# Fitting a nanobody to a mixed helical surface

A surface that mixes charged and nonpolar side chains poses a double problem: a binder must cover the greasy patches while replacing the water it strips from the charges. This site on a bacterial DUF3253 domain-containing protein was such a surface, with alanines, leucines and aspartates on helices and an arginine on a nearby loop.

Target sequence: MTALKPTDAQLRDALLAKAAARRPGTTFCPSEVARDLAADWRPLMEPLRHAARELARDGRLRVTQKGGPLDAEVPWQGPIRLSLA

Starting nanobody: EVQLVESGGGLVQPGGSLRLSCAASGFSISYAFMSWVRQAPGKGLEWIGRISLSGSTDYNPSLKSLVTISRDNSKNTLYLQMNSLRAEDTATYYCAKDRPTLIDGGFIFYMDYWGQGTTVTVSS

A model of the two together, with the target as the first chain:
Amino acid sequence: MTALKPTDAQLRDALLAKAAARRPGTTFCPSEVARDLAADWRPLMEPLRHAARELARDGRLRVTQKGGPLDAEVPWQGPIRLSLA
Amino acid sequence: EVQLVESGGGLVQPGGSLRLSCAASGFSISYAFMSWVRQAPGKGLEWIGRISLSGSTDYNPSLKSLVTISRDNSKNTLYLQMNSLRAEDTATYYCAKDRPTLIDGGFIFYMDYWGQGTTVTVSS
């Protein structure tokens, strides 16, 4: 049994830490955080997108797609970009 | 520049309670991992606990029942509540700003900036 899985709190902290460490005006993809956290990173993508939505609702992250803002309350389809709110 | 200033130390009787403060400047504590650490006279450093960017807390298991870490982001201030104090809790208490490194499976931390400390003496 090897299923050591990051908690929701750890995922939120990882996103915030990545966002806080970047140069102002830059964005990142949730997959960058997933890859930092695990070699088998793809299963973390949905949990990380969920964490990003929660942080956007709290005003802690800005979420964009194709350069435009995404509403945290609508379904997201396709790649998203994250930055500090 | 990053500055951390602890306050609230002093003399307290065994069984008493005390709340320490750490005023931060030069950065927002809402975007930082912050730790409390103590050093008893003649002893090494002992990590007490950490609060994360999202507000989650993690504690030294030996101290978990005695301490609570909190913060007030609007005052940019970190707190350490200590209860049921014992003579062995006599120490200088420091707050620190942690630098996180993401690794496989989570975070590791390095304490970059420290305050000057505040002294707590527990004595009958």

All structures and outcomes here are a model's predictions, plausible but untested by experiment. Numbering runs sequentially along each chain rather than by an antibody scheme. Each trial mutated the parent, meaning the best nanobody so far.

## 1. Leu102 to Ala

I'd call Leu102 to Ala a predicted loss for binding. In the parent, this CDR3 leucine rested against the target's Ala14 and Asp36. The variant could not be placed reliably, perhaps because a lone methyl group was too short to reach that patch.

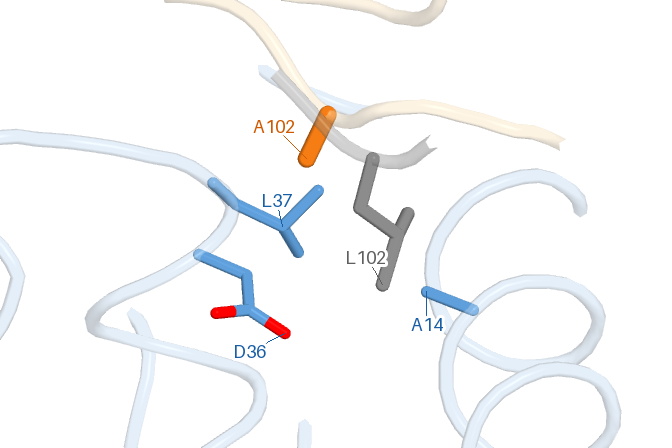
Leu102 to Ala near target Ala14, Asp36 and Leu37, with the old side chain gray, the new one orange and target residues blue. Only one of the repeated predictions is pictured each time, with dashes for its possible hydrogen bonds; a bond that most other predictions lack is treated as absent in the text.

## 2. Thr57 to Leu and Asp104 to Ala

Once Thr57 to Leu and Asp104 to Ala were introduced, the modelled interaction strengthened, and both were carried forward. Position 57 in CDR2 made no lasting contact either way. Position 104 in CDR3 grazed target Asp36 and Leu37 before and after, while binder Leu102 gained packing against Leu37. Removing a negative charge near Asp36 may have eased repulsion, but neither mutation was tested alone.

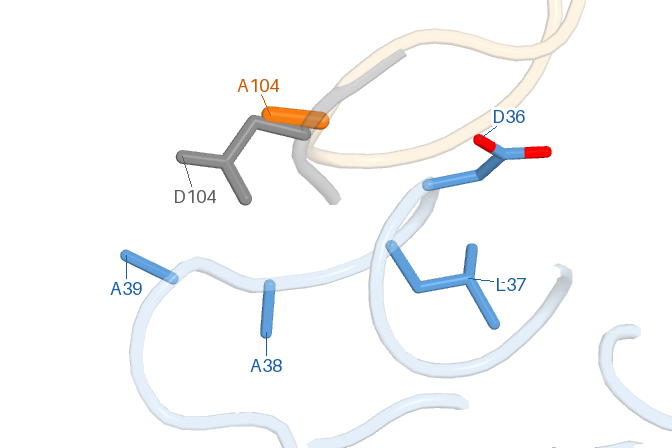
Asp104 to Ala beside target Asp36, Leu37, Ala38 and Ala39.

## 3. Phe33 to Arg

Per the model, binding after Phe33 to Arg moved sharply downward. The CDR1 ring had lain against target Asp13, and the variant had no dependable binding geometry. Although arginine can pair with aspartate, a flat, uncharged cover apparently suited this spot better.

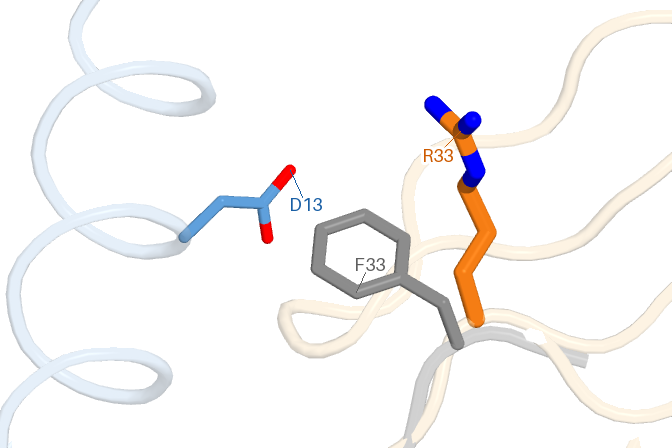
Phe33 to Arg beside target Asp13.

## 4. Leu53 to Asp and Ser54 to Gln

Predicted affinity following Leu53 to Asp and Ser54 to Gln turned out far lower, with the binder's placement uncertain. In the parent's CDR2, Leu53 leaned on target Leu16 and hydrogen-bonded through its backbone to Asp13 and Arg60. Binder Ser54 held Asp13 with both backbone and hydroxyl. Either a new acid near Asp13 or a longer replacement for serine could have disrupted this network.

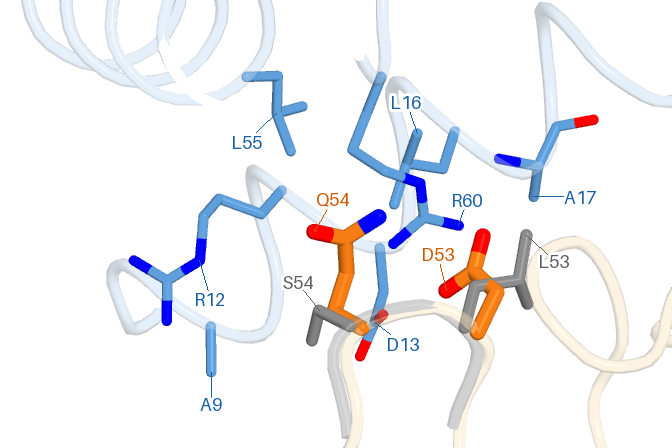
Leu53 to Asp and Ser54 to Gln, overlaid on the parent's pose near target Asp13, Leu16 and Arg60.

## 5. Ser56 to Thr

Next to the parent, the Ser56 to Thr variant was predicted to bind about equally well. Either residue at this CDR2 position only brushed target Ala9 and Asp13, so the added methyl probably had little to do. Serine stayed.

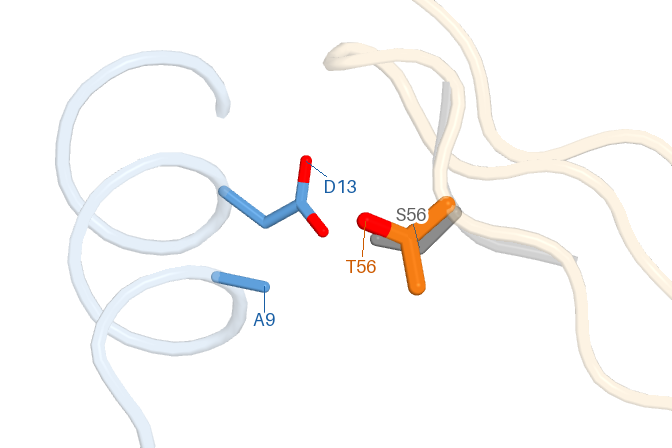
Ser56 to Thr beside target Ala9 and Asp13.

## 6. Leu102 to Lys

I'd call Leu102 to Lys a heavy loss in computed binding. Leucine had nestled against target Ala14, Asp36 and Leu37, whereas lysine gave no trustworthy complex. The cost of putting a charge on this largely nonpolar patch probably outweighed any attraction to Asp36.

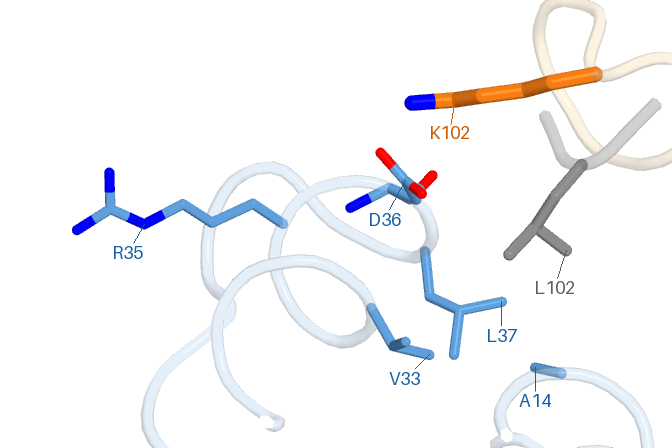
Leu102 to Lys, overlaid on the parent's pose near target Ala14, Asp36 and Leu37.

## 7. Ser54 to Gly and Leu102 to Tyr

Once Ser54 to Gly and Leu102 to Tyr were introduced, the predicted interaction weakened greatly and its geometry became unclear. Glycine removed the hydroxyl that had bonded to target Asp13, while tyrosine put a bulky, polar-tipped ring where leucine had met Ala14, Asp36 and Leu37. Either or both could have been responsible.

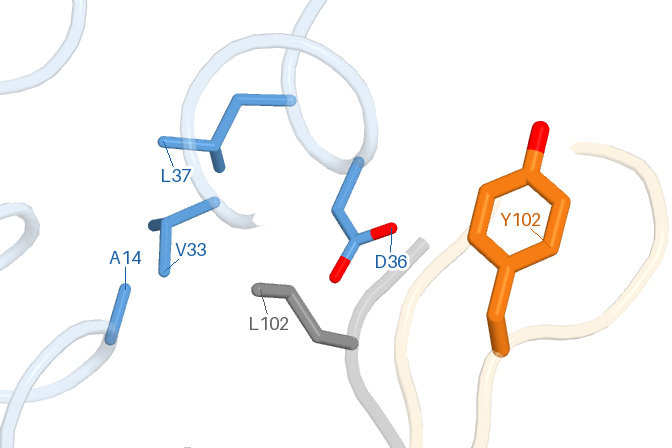
Leu102 to Tyr, overlaid on the parent's pose near target Ala14, Val33, Asp36 and Leu37.

## 8. Ser52 to Val

Per the model, binding after Ser52 to Val fell steeply, and no convincing pose emerged. This CDR2 serine had hydrogen-bonded to target Asp13. Valine's side chain cannot do so, which likely left the carboxylate short of a partner.

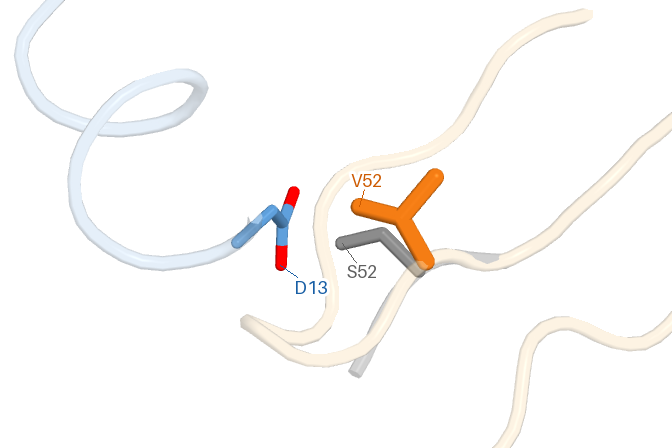
Ser52 to Val, overlaid on the parent's pose beside target Asp13.

## 9. Ser52 to Gln

Computed affinity following Ser52 to Gln turned out much lower. Glutamine pressed against target Asp13 without recreating serine's hydrogen bond, and a backbone bond gained between binder Gly105 and target Leu37 did not compensate. Together with valine, this suggested that the position needed a donor with a short reach.

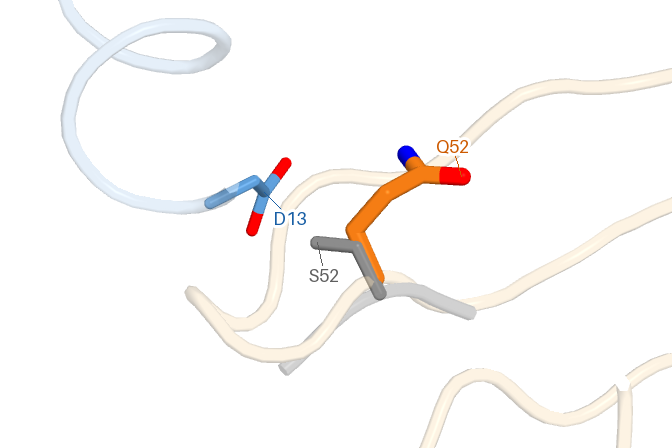
Ser52 to Gln beside target Asp13.

## 10. Ser30 to Gly

Next to the parent, the Ser30 to Gly variant bound about as well in the model and was not kept. This CDR1 position hydrogen-bonded to target Arg60 through its backbone, which likely explained why glycine served too. Binder Tyr31 also gained a hydrogen bond to Arg60, without clear benefit.

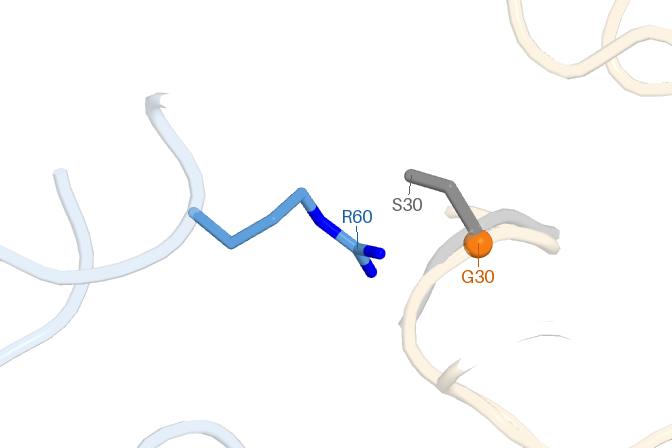
Ser30 to Gly beside target Arg60.

## 11. Phe107 to Lys

I'd call Phe107 to Lys a major setback for predicted binding. The CDR3 ring had covered target Asp13 and Ala14, and the variant could not be positioned with confidence. As at binder position 33, a flexible cation seemed a poor substitute for a nonpolar ring, even beside an acid.

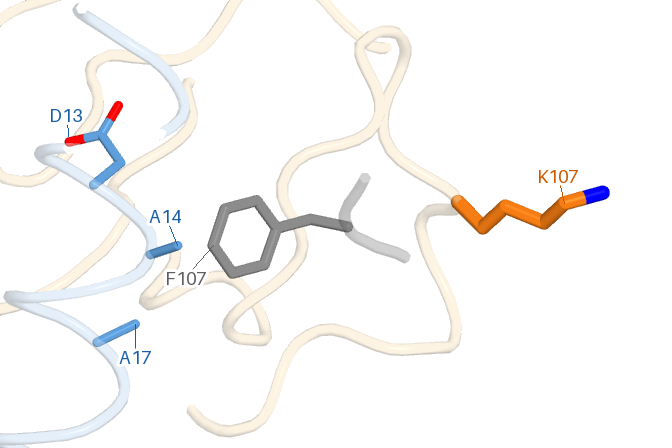
Phe107 to Lys, overlaid on the parent's pose near target Asp13, Ala14 and Ala17.

## 12. Tyr31 to Asn

Once Tyr31 to Asn was introduced, the modelled interaction strengthened, and this variant became the parent. The CDR1 tyrosine had spread across target Leu16, Ala20, Arg60 and Leu84. Asparagine kept the Leu84 packing and hydrogen-bonded to Arg60. An amide oxygen is a good acceptor for arginine, and that compact pairing may have been worth more than the ring's broader coverage.

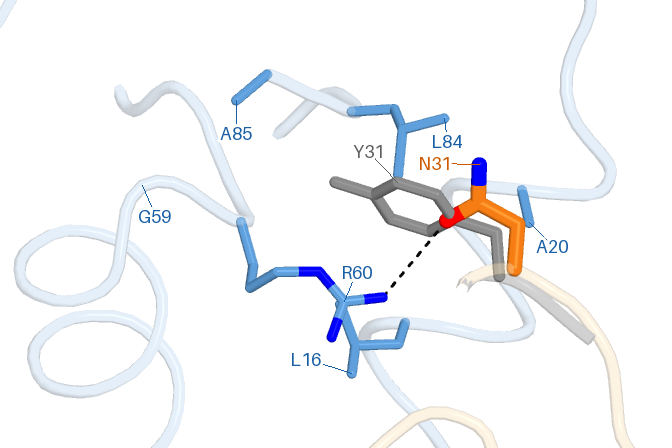
Tyr31 to Asn among target Leu16, Ala20, Arg60 and Leu84.

## 13. Ile103 to Pro and Gly105 to Thr

Per the model, binding after Ile103 to Pro and Gly105 to Thr dropped far below the parent's, leaving no reliable pose. Both CDR3 residues had only skimmed the target, Ile103 at Asp36 and Leu37, and Gly105 at Gln10 and Leu37. Such light contacts did not explain the drop. Adding proline and removing glycine both restrict the backbone, so either might have distorted the loop.

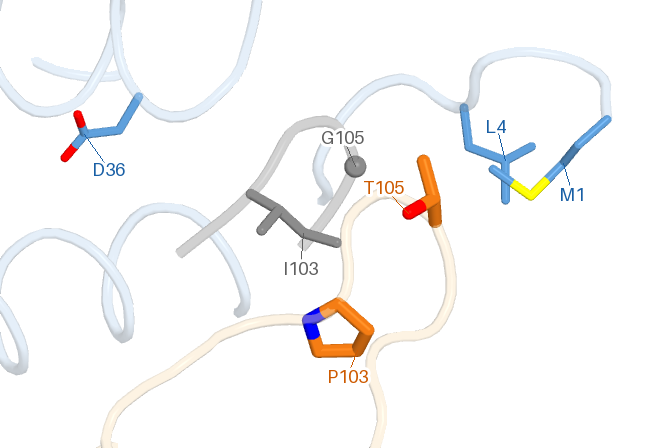
Ile103 to Pro and Gly105 to Thr, overlaid on the parent's pose with target Met1, Leu4 and Asp36.

## 14. Leu102 to Ile

Predicted affinity following Leu102 to Ile turned out higher, and the mutation was kept. Isoleucine still met target Ala14, Asp36 and Leu37. Binder Gly105 gained a backbone-to-backbone hydrogen bond with Leu37, while binder Phe107 lost packing against target Ala17. Branching closer to the backbone may have seated the loop more favorably.

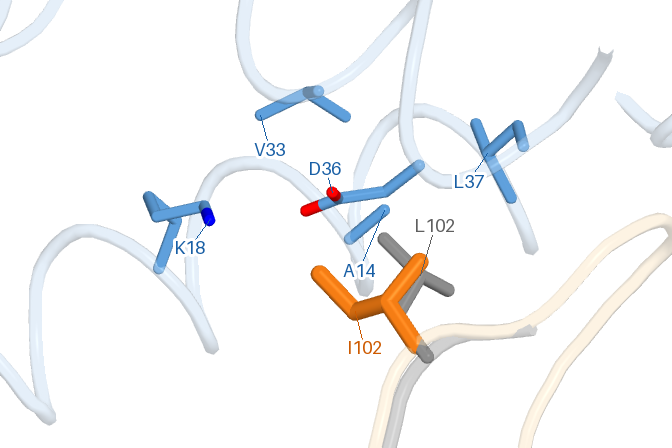
Leu102 to Ile among target Ala14, Lys18, Val33, Asp36 and Leu37.

## 15. Phe107 to Tyr

Next to the parent, the Phe107 to Tyr variant was predicted to bind far worse. The ring's packing against target Asp13 and Ala14 dwindled to a light touch. Binder Ile102 also lost its packing with Ala14 and Leu37, and binder Gly105 its bond to Leu37. One extra hydroxyl apparently unseated much of CDR3.

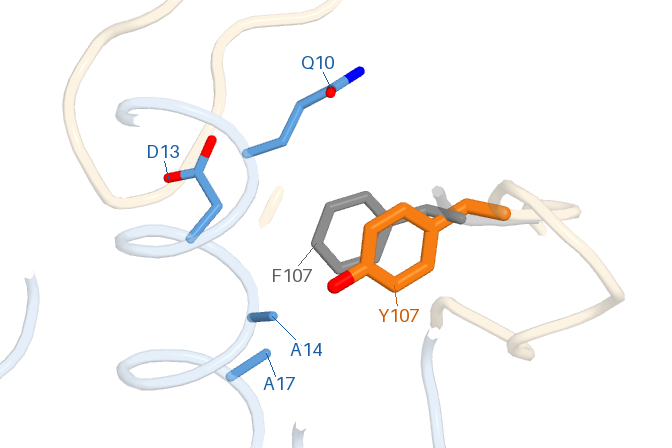
Phe107 to Tyr near target Gln10, Asp13, Ala14 and Ala17.

## 16. Ile102 to Phe

I'd call Ile102 to Phe a step down in modelled binding. The ring kept target Ala14 and Asp36 but traded Leu37 for Ala17. New packing of binder Asn31 and Leu53 against target Ala20 and Ala17, respectively, did not make up the difference. A medium-sized aliphatic side chain seemed to fit this patch best.

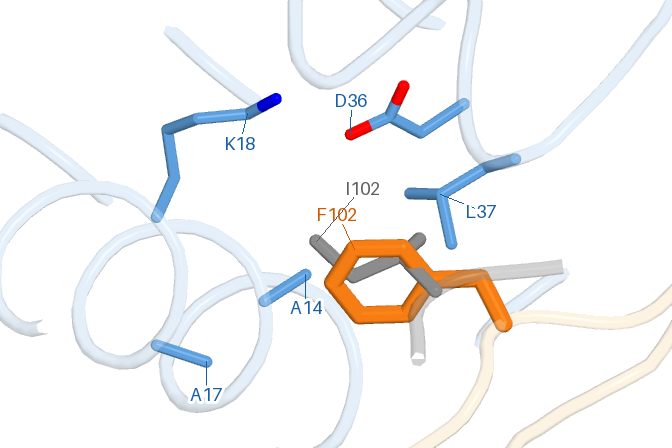
Ile102 to Phe among target Ala14, Ala17, Lys18, Asp36 and Leu37.

## What the predictions favor

The top-ranked design carried Tyr31 to Asn, Thr57 to Leu, Leu102 to Ile and Asp104 to Ala. It was predicted to bind far better than the start, through a confidently modelled interface.

Final nanobody: EVQLVESGGGLVQPGGSLRLSCAASGFSISNAFMSWVRQAPGKGLEWIGRISLSGSLDYNPSLKSLVTISRDNSKNTLYLQMNSLRAEDTATYYCAKDRPTIIAGGFIFYMDYWGQGTTVTVSS

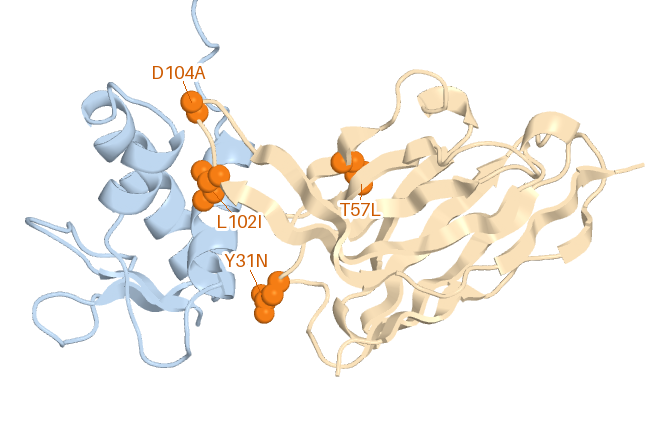
The final complex, with the target pale blue, the binder pale orange and side chains that differ from the start as orange spheres.

The predictions favor surrounding target Asp13 with short hydrogen-bond donors, binder Ser52 and Ser54, and nonpolar rings, binder Phe33 and Phe107. They favor meeting target Arg60 with Asn31 and the backbones of binder residues 30 and 53, with Leu53 also covering target Leu16. In CDR3, they prefer isoleucine at 102 against target Ala14, Asp36 and Leu37, alongside small residues, Ala104 and Gly105, whose backbones bonded to Asp36 and Leu37.

Binder positions 30 and 56 tolerated the modest changes tried. The predictions argue against positive charges at 33, 102 or 107, alanine or an aromatic ring at 102, a hydroxyl on the ring at 107, and larger residues at 52. More tentatively, they also discourage stiffening CDR3 around positions 103 to 105.